Designing a minibinder against a MarR family regulator

The target is a MarR family transcriptional regulator from Rhodospirillaceae, or possibly one domain of it. The site considered here combines helices, a short strand and loops, with hydrophobic side chains lying among polar and charged ones.

Target sequence: MPPPLPTTPVPALVLPQQRLLLQLVAMSGDIAVTHTAPSSILWRTLDECVAQRWVDRTEISPGVYKVTLRPRGRAIARAEEAGAPPGADT

The starting binder, a helical protein of 91 residues: MSKLSKEELKIALRFAKALRYNPAQAEIIYEIFANNPEKFVKIFEKYGISPKKIIKILKKMLKAIPEDYKSVRKKARRVIKAFEKLAEEEQ

Co-folded model of the target and the binder:
Amino acid sequence: MPPPLPTTPVPALVLPQQRLLLQLVAMSGDIAVTHTAPSSILWRTLDECVAQRWVDRTEISPGVYKVTLRPRGRAIARAEEAGAPPGADT
Amino acid sequence: MSKLSKEELKIALRFAKALRYNPAQAEIIYEIFANNPEKFVKIFEKYGISPKKIIKILKKMLKAIPEDYKSVRKKARRVIKAFEKLAEEEQ
């Protein structure tokens, strides 16, 4: 079984795209997301955030999902690490 | 932690800069904006960022996206059109 480590349960590493998604939801409140492409970066990132229980995803009409920020996801969005680093860095 | 702080405005501008540095992340931004254009225009205006400024940034990012990323580019154009229409409704 490969180690597809989900972001670890304890102060897990948050990927830049995951933090971006959380920050957008925190800024706007609930958002609507339309399922247009299952392989899109948005959908994969959303799946990861849902699996970590940082957000909830609820279908409100066919193919349209409401995304709500959970408390842990809000804490991550507020942390404001280098949310958009210029590149890979150590 | 303050609400409507200068830090939240800086975060919004960081989103615009992230579009330049990572086209893969741009898809997330464009798709969310395409699904919620009125909400985000109003949010940016509350933070003092005009729709014209956001549109200009989005157009710059579109030029930076490689041409073989057709799906992302198409979404970017849809978002730009949506924001332009909403900007027309304002004076």

All structures and changes in binding described here are computed predictions, not experimental observations. Each variant is made from the incumbent, the best design so far, and compared with it. Mutations are always in the binder, and they carry forward only when a variant becomes the incumbent.

The starting design has no reliable placement on the target, so its contacts are unknown. What follows from Ile32Met in helix 2 and Phe40Tyr in helix 3?

Result: Predicted stability is about the same, and the starting design stays. The binder's placement remains uncertain.

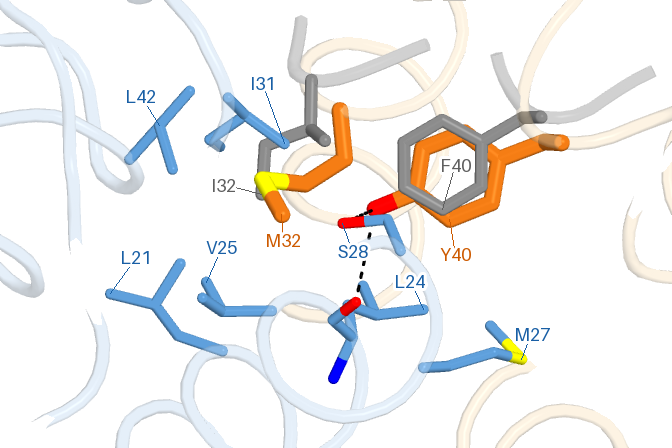
Ile32Met and Phe40Tyr near target Leu24, Ser28 and Ile31, with old side chains gray, new ones orange and target residues blue. In every panel, a dashed line is a polar contact in that particular model; the discussion ignores those that don't recur across predictions.

What happens when Asn36Trp, in a loop, joins Phe40Ser and Phe44Trp in helix 3?

Result: The trio is predicted to destabilize the complex. No dependable binding geometry emerges, so contacts cannot explain why.

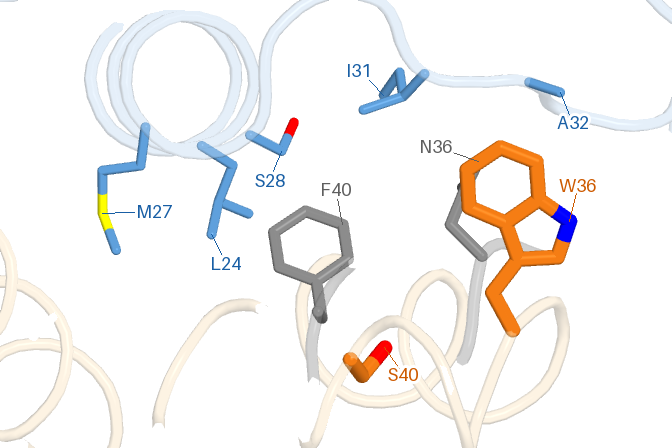
Asn36Trp and Phe40Ser beside target Ser28, Ile31 and Ala32.

Ala24Leu enlarges a helix 2 side chain, while Phe40Ile replaces a ring with a branched chain. How does this pair fare?

Result: A less stable complex is predicted, again without a trustworthy structure to interpret.

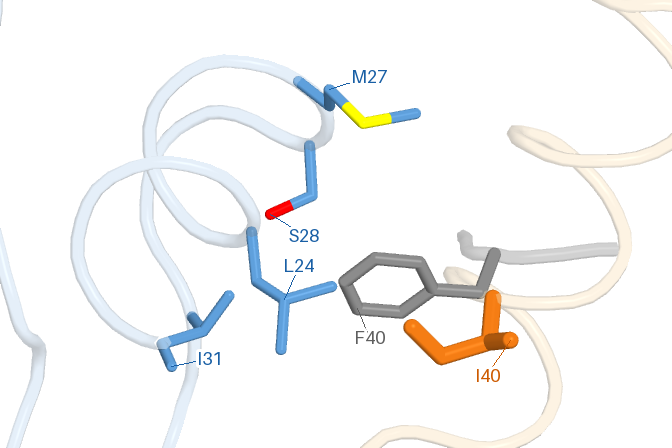
Phe40Ile with target Leu24, Met27, Ser28 and Ile31.

What if helix 2 takes Glu27Lys, Ile28Leu and Ile32Ala together?

Result: These mutations are predicted to destabilize the complex. The binder's position is unresolved, and the charge reversal cannot be separated from the two changes in shape.

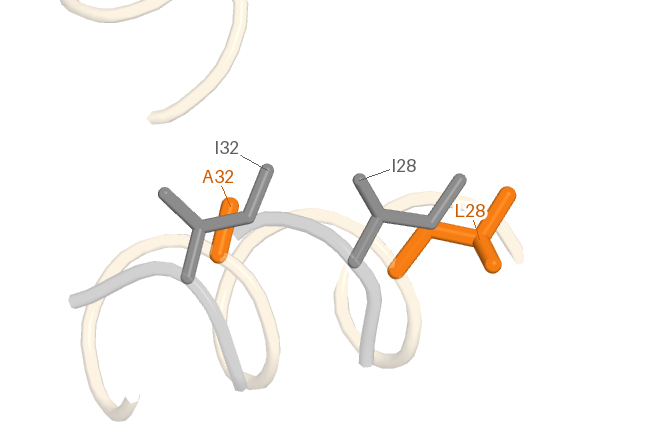
Ile28Leu and Ile32Ala, with the old binder overlaid on the new pose and no target residue near enough to draw.

Does Glu27Lys behave differently alongside Arg14His, which puts a mostly neutral ring in helix 1?

Result: Destabilization is predicted here too, with no clear docking. Both variants share Glu27Lys, but neither isolates it.

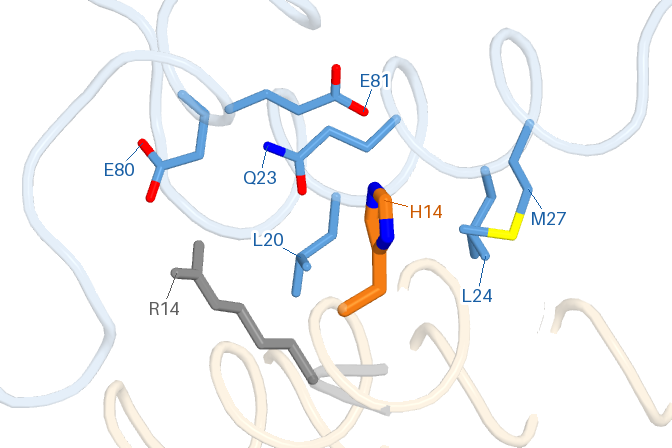
Arg14His near target Leu20, Gln23 and Glu80.

How does the design respond to a smaller side chain in helix 3, Phe40Val, and an aromatic one in helix 5, Lys75Tyr?

Result: The pair is predicted to destabilize the complex. The interface is too uncertain to suggest a cause.

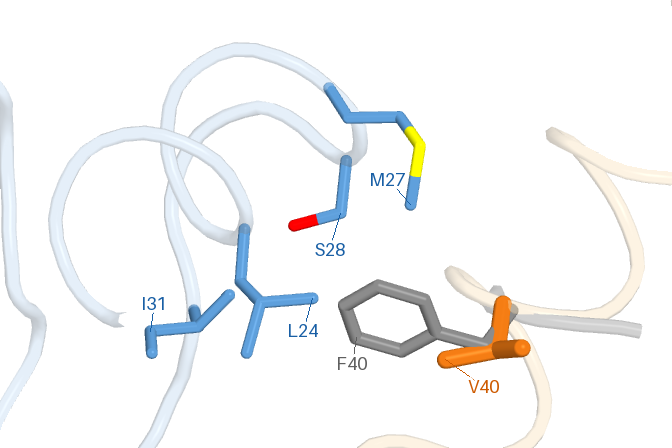
Phe40Val among target Leu24, Met27, Ser28 and Ile31.

Ala24Asp adds an acid to helix 2, and Ile43Phe adds a ring to helix 3. What is their effect?

Result: This variant is predicted to stabilize the complex and becomes the incumbent. The binder now has a defined position, with Asp24 against target Ile41 and Phe43 against target Met27 and Ser28. Aromatic rings pair well with methionine, which may help anchor helix 3, though either mutation could be responsible.

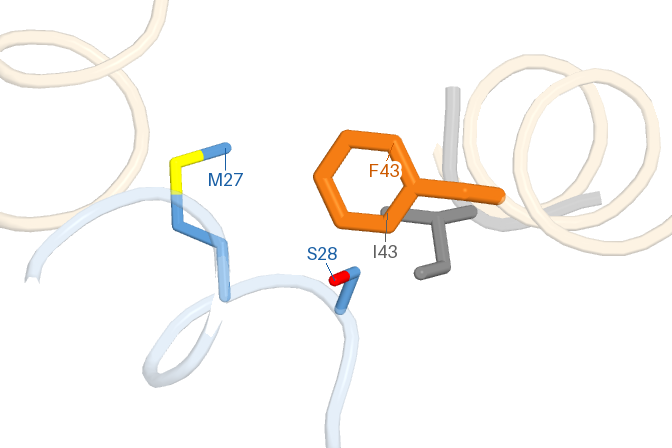
Ile43Phe beside target Met27 and Ser28.

Binder Asp24 rests on target Ile41, and binder Ile28 on target Gln17, Ile41 and Leu42. What do the conservative mutations Asp24Asn and Ile28Leu do?

Result: They are predicted to destabilize the complex. Asn24 only grazes target Ile41, while Leu28 keeps the old partners and adds target Leu20. Binder Arg14 also reaches target Gln23, and binder Glu31 hydrogen bonds to the backbone of target Leu42. These added contacts do not explain the outcome, although looser packing at position 24 may contribute.

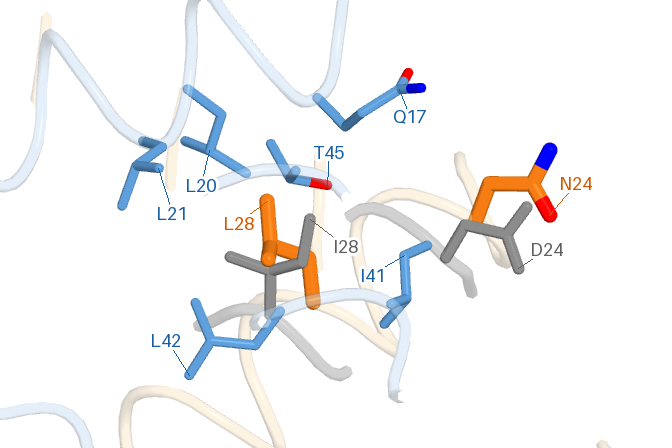
Ile28Leu and Asp24Asn with target Gln17, Leu20, Ile41 and Leu42.

Binder Phe40 lies against target Leu24, Ser28 and Ile31, whereas binder Lys10 and Leu58 make no lasting contact. What comes of Lys10Arg, Phe40Tyr and Leu58Ala?

Result: The complex is predicted to be stabilized, and all three carry forward. Tyr40 touches target Ser28 and hydrogen bonds to it, Arg10 brushes target Glu81, and Ala58 stays off the interface. Giving the serine a polar partner is a plausible reason, but Phe40Tyr is not tested alone.

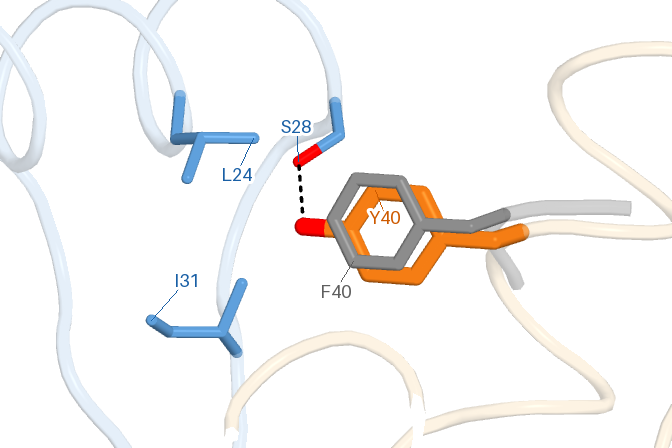
Phe40Tyr near target Leu24, Ser28 and Ile31.

Binder Glu7 sits near the like charge of target Glu81, and binder Tyr40 bonds to target Ser28. The binder's Phe33 skims target Leu24, as its Asn35 does the target strand from Ala32 to Thr34. How do Glu7Asp, Phe33Ala, Asn35Thr and Tyr40Asn fare?

Result: They are predicted to destabilize the complex greatly, and the binder loses its defined position. Asn40 may be too short to stand in for tyrosine, and removing the Phe33 ring may loosen the binder's own fold.

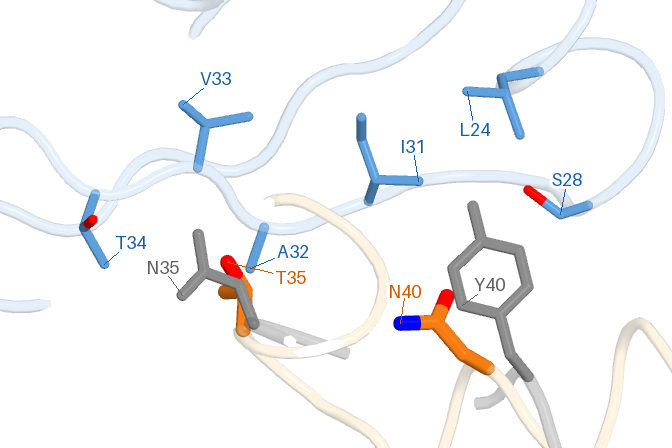
Tyr40Asn and Asn35Thr, overlaid on the earlier pose, with target Ser28, Ile31 and Thr34.

Binder Ile28 nestles among target Gln17, Leu20, Ile41, Leu42 and Thr45, and binder Glu31 meets target Leu42. What happens with Ile28Gln and Glu31Arg?

Result: Strong destabilization is predicted, with no reliable docking. A polar amide probably suits the largely hydrophobic surroundings of position 28 poorly, though the charge reversal could also matter.

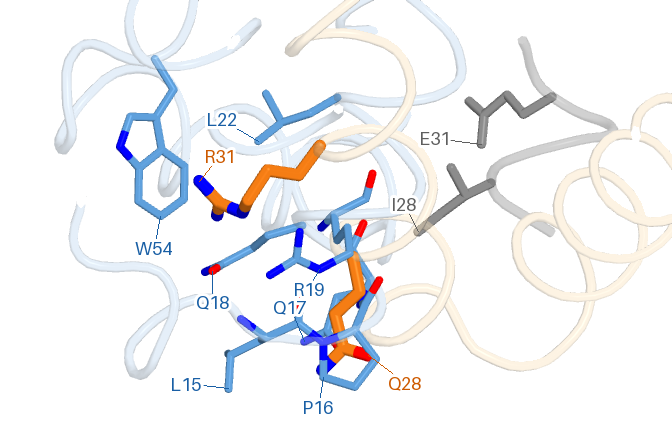
Ile28Gln and Glu31Arg, overlaid on the earlier pose, with target Pro16, Gln17 and Gln18.

Binder Arg10 lightly touches target Glu81, while binder Glu31 and Phe43 contact target Leu42 and Met27, respectively. What do Arg10Tyr, Glu31Trp and Phe43Leu bring?

Result: The set is predicted to destabilize the complex severely, leaving the interface undefined. Tryptophan might crowd target Leu42, and leucine might replace the Phe43 ring poorly.

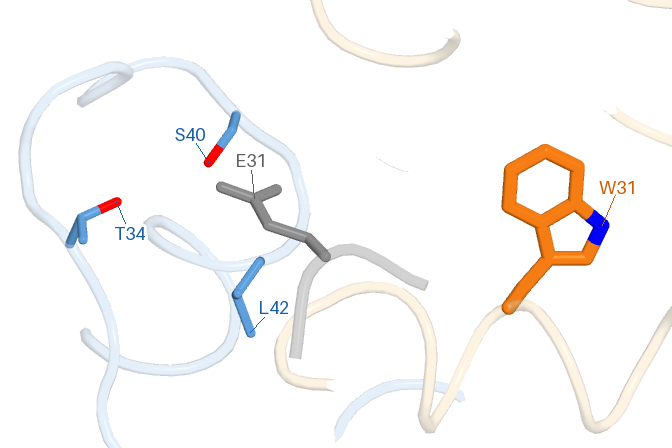
Glu31Trp, overlaid on the earlier pose, with target Thr34, Ser40 and Leu42.

Binder Arg14 forms a salt bridge with target Glu80, and binder Phe15 covers target Leu20, Gln23, Leu24 and Met27. The binder's Asp24 grazes target Ile41, while its Lys39 contacts target Ile31 and bonds to the backbone of target Asp30. What about Arg14His, Phe15Thr, Asp24Arg and Lys39Leu?

Result: A far less stable complex is predicted, and the binder cannot be placed with confidence. Disturbing contacts on three helices at once may be too much, but no single cause can be identified.

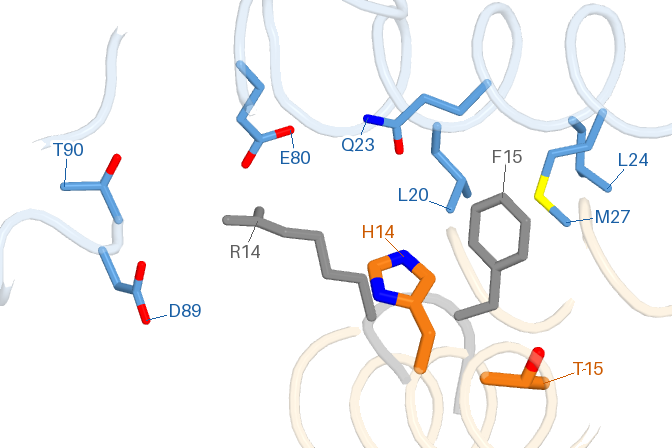
Arg14His and Phe15Thr, overlaid on the earlier pose, with target Leu20, Gln23, Leu24 and Glu80.

Binder Phe15 spans that same patch, binder Ile29 and Glu31 meet target Leu20 and Leu42, respectively, and binder Glu8 just reaches target Met27. How do Glu8Gln, Phe15Leu, Ile29Val and Glu31Asp turn out?

Result: Together they are predicted to stabilize the complex, giving a new incumbent. Leu15 rests on target Leu24, Val29 and Asp31 keep their predecessors' partners, and Gln8 has no persistent contact. Binder Glu7 now meets target Arg78. Three smaller side chains may let the helices settle more comfortably against the target.

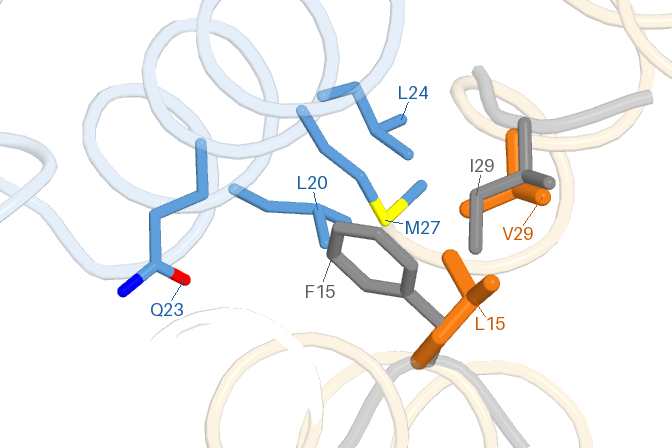
Phe15Leu and Ile29Val with target Leu20, Gln23, Leu24 and Met27.

With binder Glu7 against target Arg78 and binder Val29 against target Leu20, what is the effect of Glu7Asp and Val29Lys?

Result: The pair is predicted to destabilize the complex sharply. Asp7 loses touch with the target, while Lys29 still meets target Leu20. Binder Ile11 and Arg14 let go of target Gln23, and binder Lys39 loses a bond to the backbone of target Ser28, although binder Phe33 and Phe44 gain target Leu24 and Met27, respectively. A charge beside leucine, a shorter acid, or both may shift the binder.

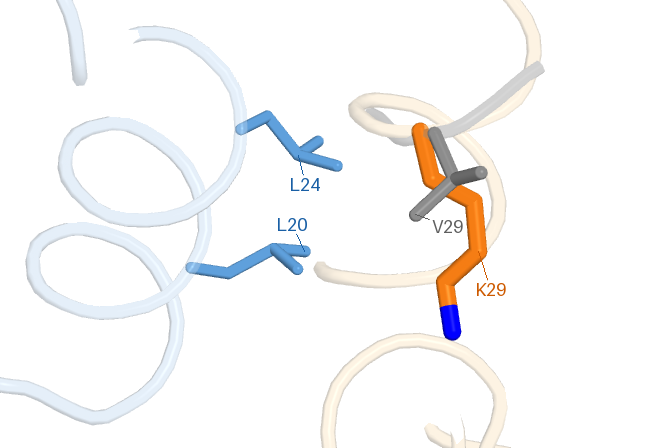
Val29Lys beside target Leu20 and Leu24.

Glu7Asn alters the residue touching target Arg78, and Asp24Leu the one touching target Ile41. What does removing both acids do?

Result: It is predicted to destabilize the complex. Asn7 contacts target Glu81 instead, and Leu24 stays on target Ile41. Binder Ile32 parts from target Leu24, and binder Lys39 stops packing against target Ser28. Losing a negative charge near the arginine may outweigh any hydrophobic gain.

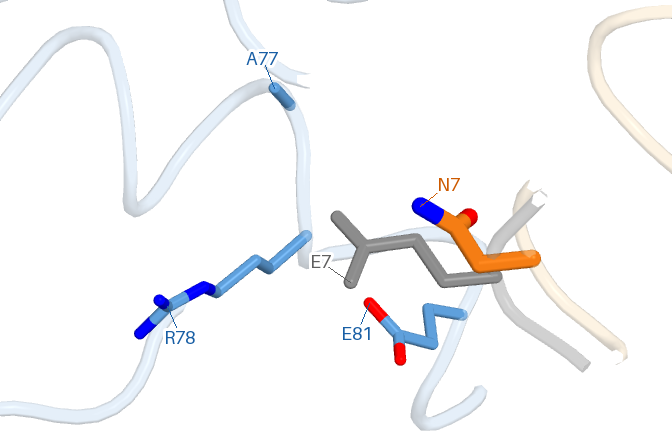
Glu7Asn near target Ala77, Arg78 and Glu81.

Binder Arg10 forms a salt bridge with target Glu80, and binder Phe43 lies on target Met27. Binder Asn36 contacts target Ile31 and Ala32, bonding to the latter's backbone. What follows from Arg10Phe, Asn36His and Phe43Gln?

Result: Heavy destabilization is predicted, with no dependable placement. Phenylalanine cannot form the salt bridge, and the other mutations probably disturb the backbone bond and the packing against methionine.

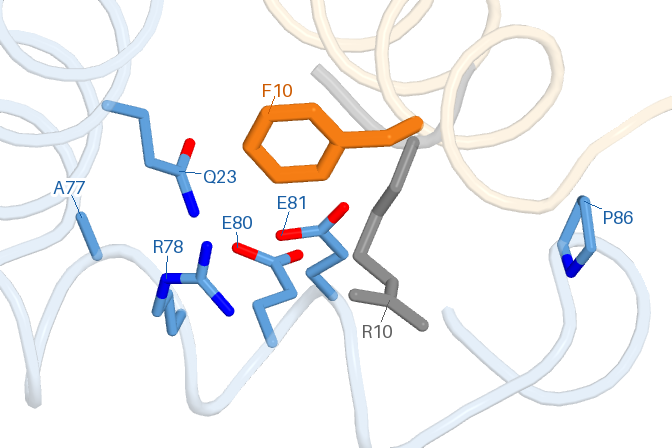
Arg10Phe with target Arg78, Glu80 and Glu81.

Binder Glu27 leans on target Ile41, and binder Phe43 on target Met27. How does this incumbent respond to Glu27Lys and Phe43Leu?

Result: The mutations are predicted to destabilize the complex greatly. Lys27 still touches target Ile41, and Leu43 meets target Met27 and Ser28. Binder Asn36 loses target Ile31, and its bond to the backbone of target Ala32 passes to binder Asn35. This suggests slippage along the strand, though the contacts hardly explain so large an effect.

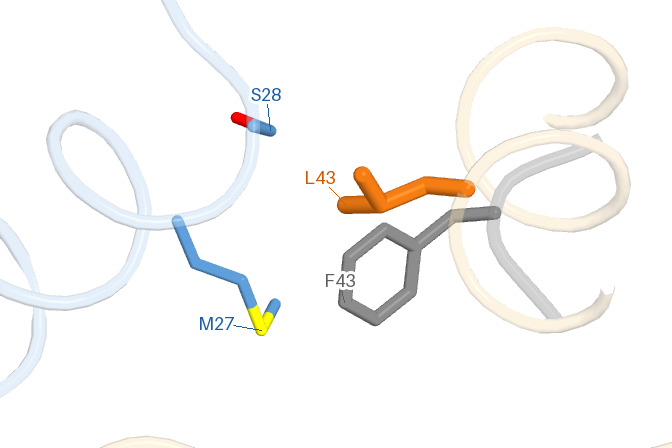
Phe43Leu beside target Met27 and Ser28.

Binder Arg14 contacts target Arg19, Leu20 and Gln23, hydrogen bonding to the glutamine and lying near the arginine's positive charge. Binder Leu86 has no steady partner on the target. What do Arg14Asn and Leu86Ile do?

Result: They are predicted to stabilize the complex, and both are kept. Asn14 retains the bond to target Gln23, Ile86 remains off the interface, and binder Asn35 gains a bond to the backbone of target Thr34. Relief of charge repulsion is a likely reason, although an indirect effect of Ile86 is possible.

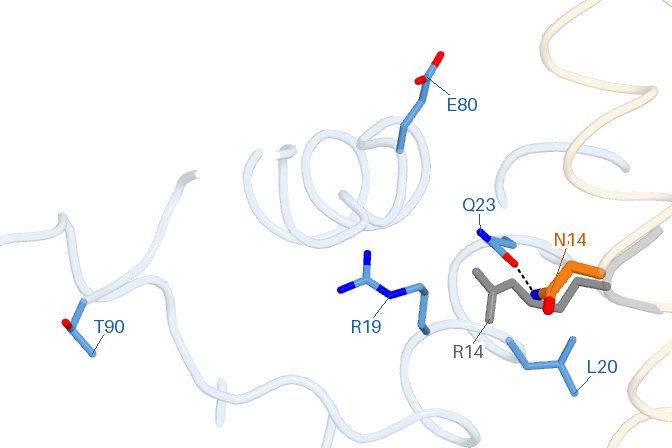
Arg14Asn near target Arg19, Leu20 and Gln23.

This last variant is the best overall, with a confidently modelled interface and a complex predicted to be far more stable than at the start. It carries Glu8Gln, Lys10Arg, Arg14Asn, Phe15Leu, Ala24Asp, Ile29Val, Glu31Asp, Phe40Tyr, Ile43Phe, Leu58Ala and Leu86Ile.

Final sequence: MSKLSKEQLRIALNLAKALRYNPDQAEIVYDIFANNPEKYVKFFEKYGISPKKIIKIAKKMLKAIPEDYKSVRKKARRVIKAFEKIAEEEQ

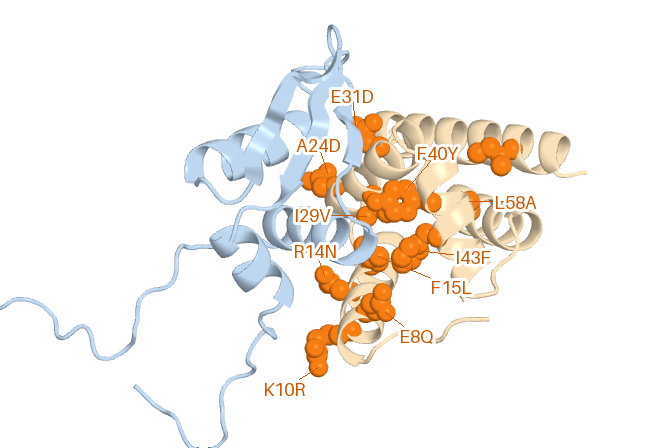
The whole final complex, with the target pale blue, the binder pale orange and side chains that differ from the start as orange spheres.

Against this target, the predictions favor a hydrophobic center built from modestly sized side chains. Binder Leu15, Ala18, Val29 and Ile32 cover target Leu20 and Leu24, while binder Ile28, flanked by the short acids Asp24 and Asp31, meets target Ile41 and Leu42. In helix 3, they favor aromatic residues, with Phe43 on target Met27 and Tyr40 bonding to target Ser28.

Around that center, the favored design has matching polar groups: an acid at binder position 7 for target Arg78, a base at 10 for target Glu80, and a neutral amide at 14 for target Gln23. Binder Asn35, Asn36 and Lys39 hydrogen bond to the target backbone between Ser28 and Thr34.

The predictions disfavor variants that put polar or charged residues at binder positions 28 or 29, place lysine at 27, remove the rings at 40 or 43, or give up the charge pairs at 7 and 10. Because every variant combines mutations, these preferences for individual positions remain inferences.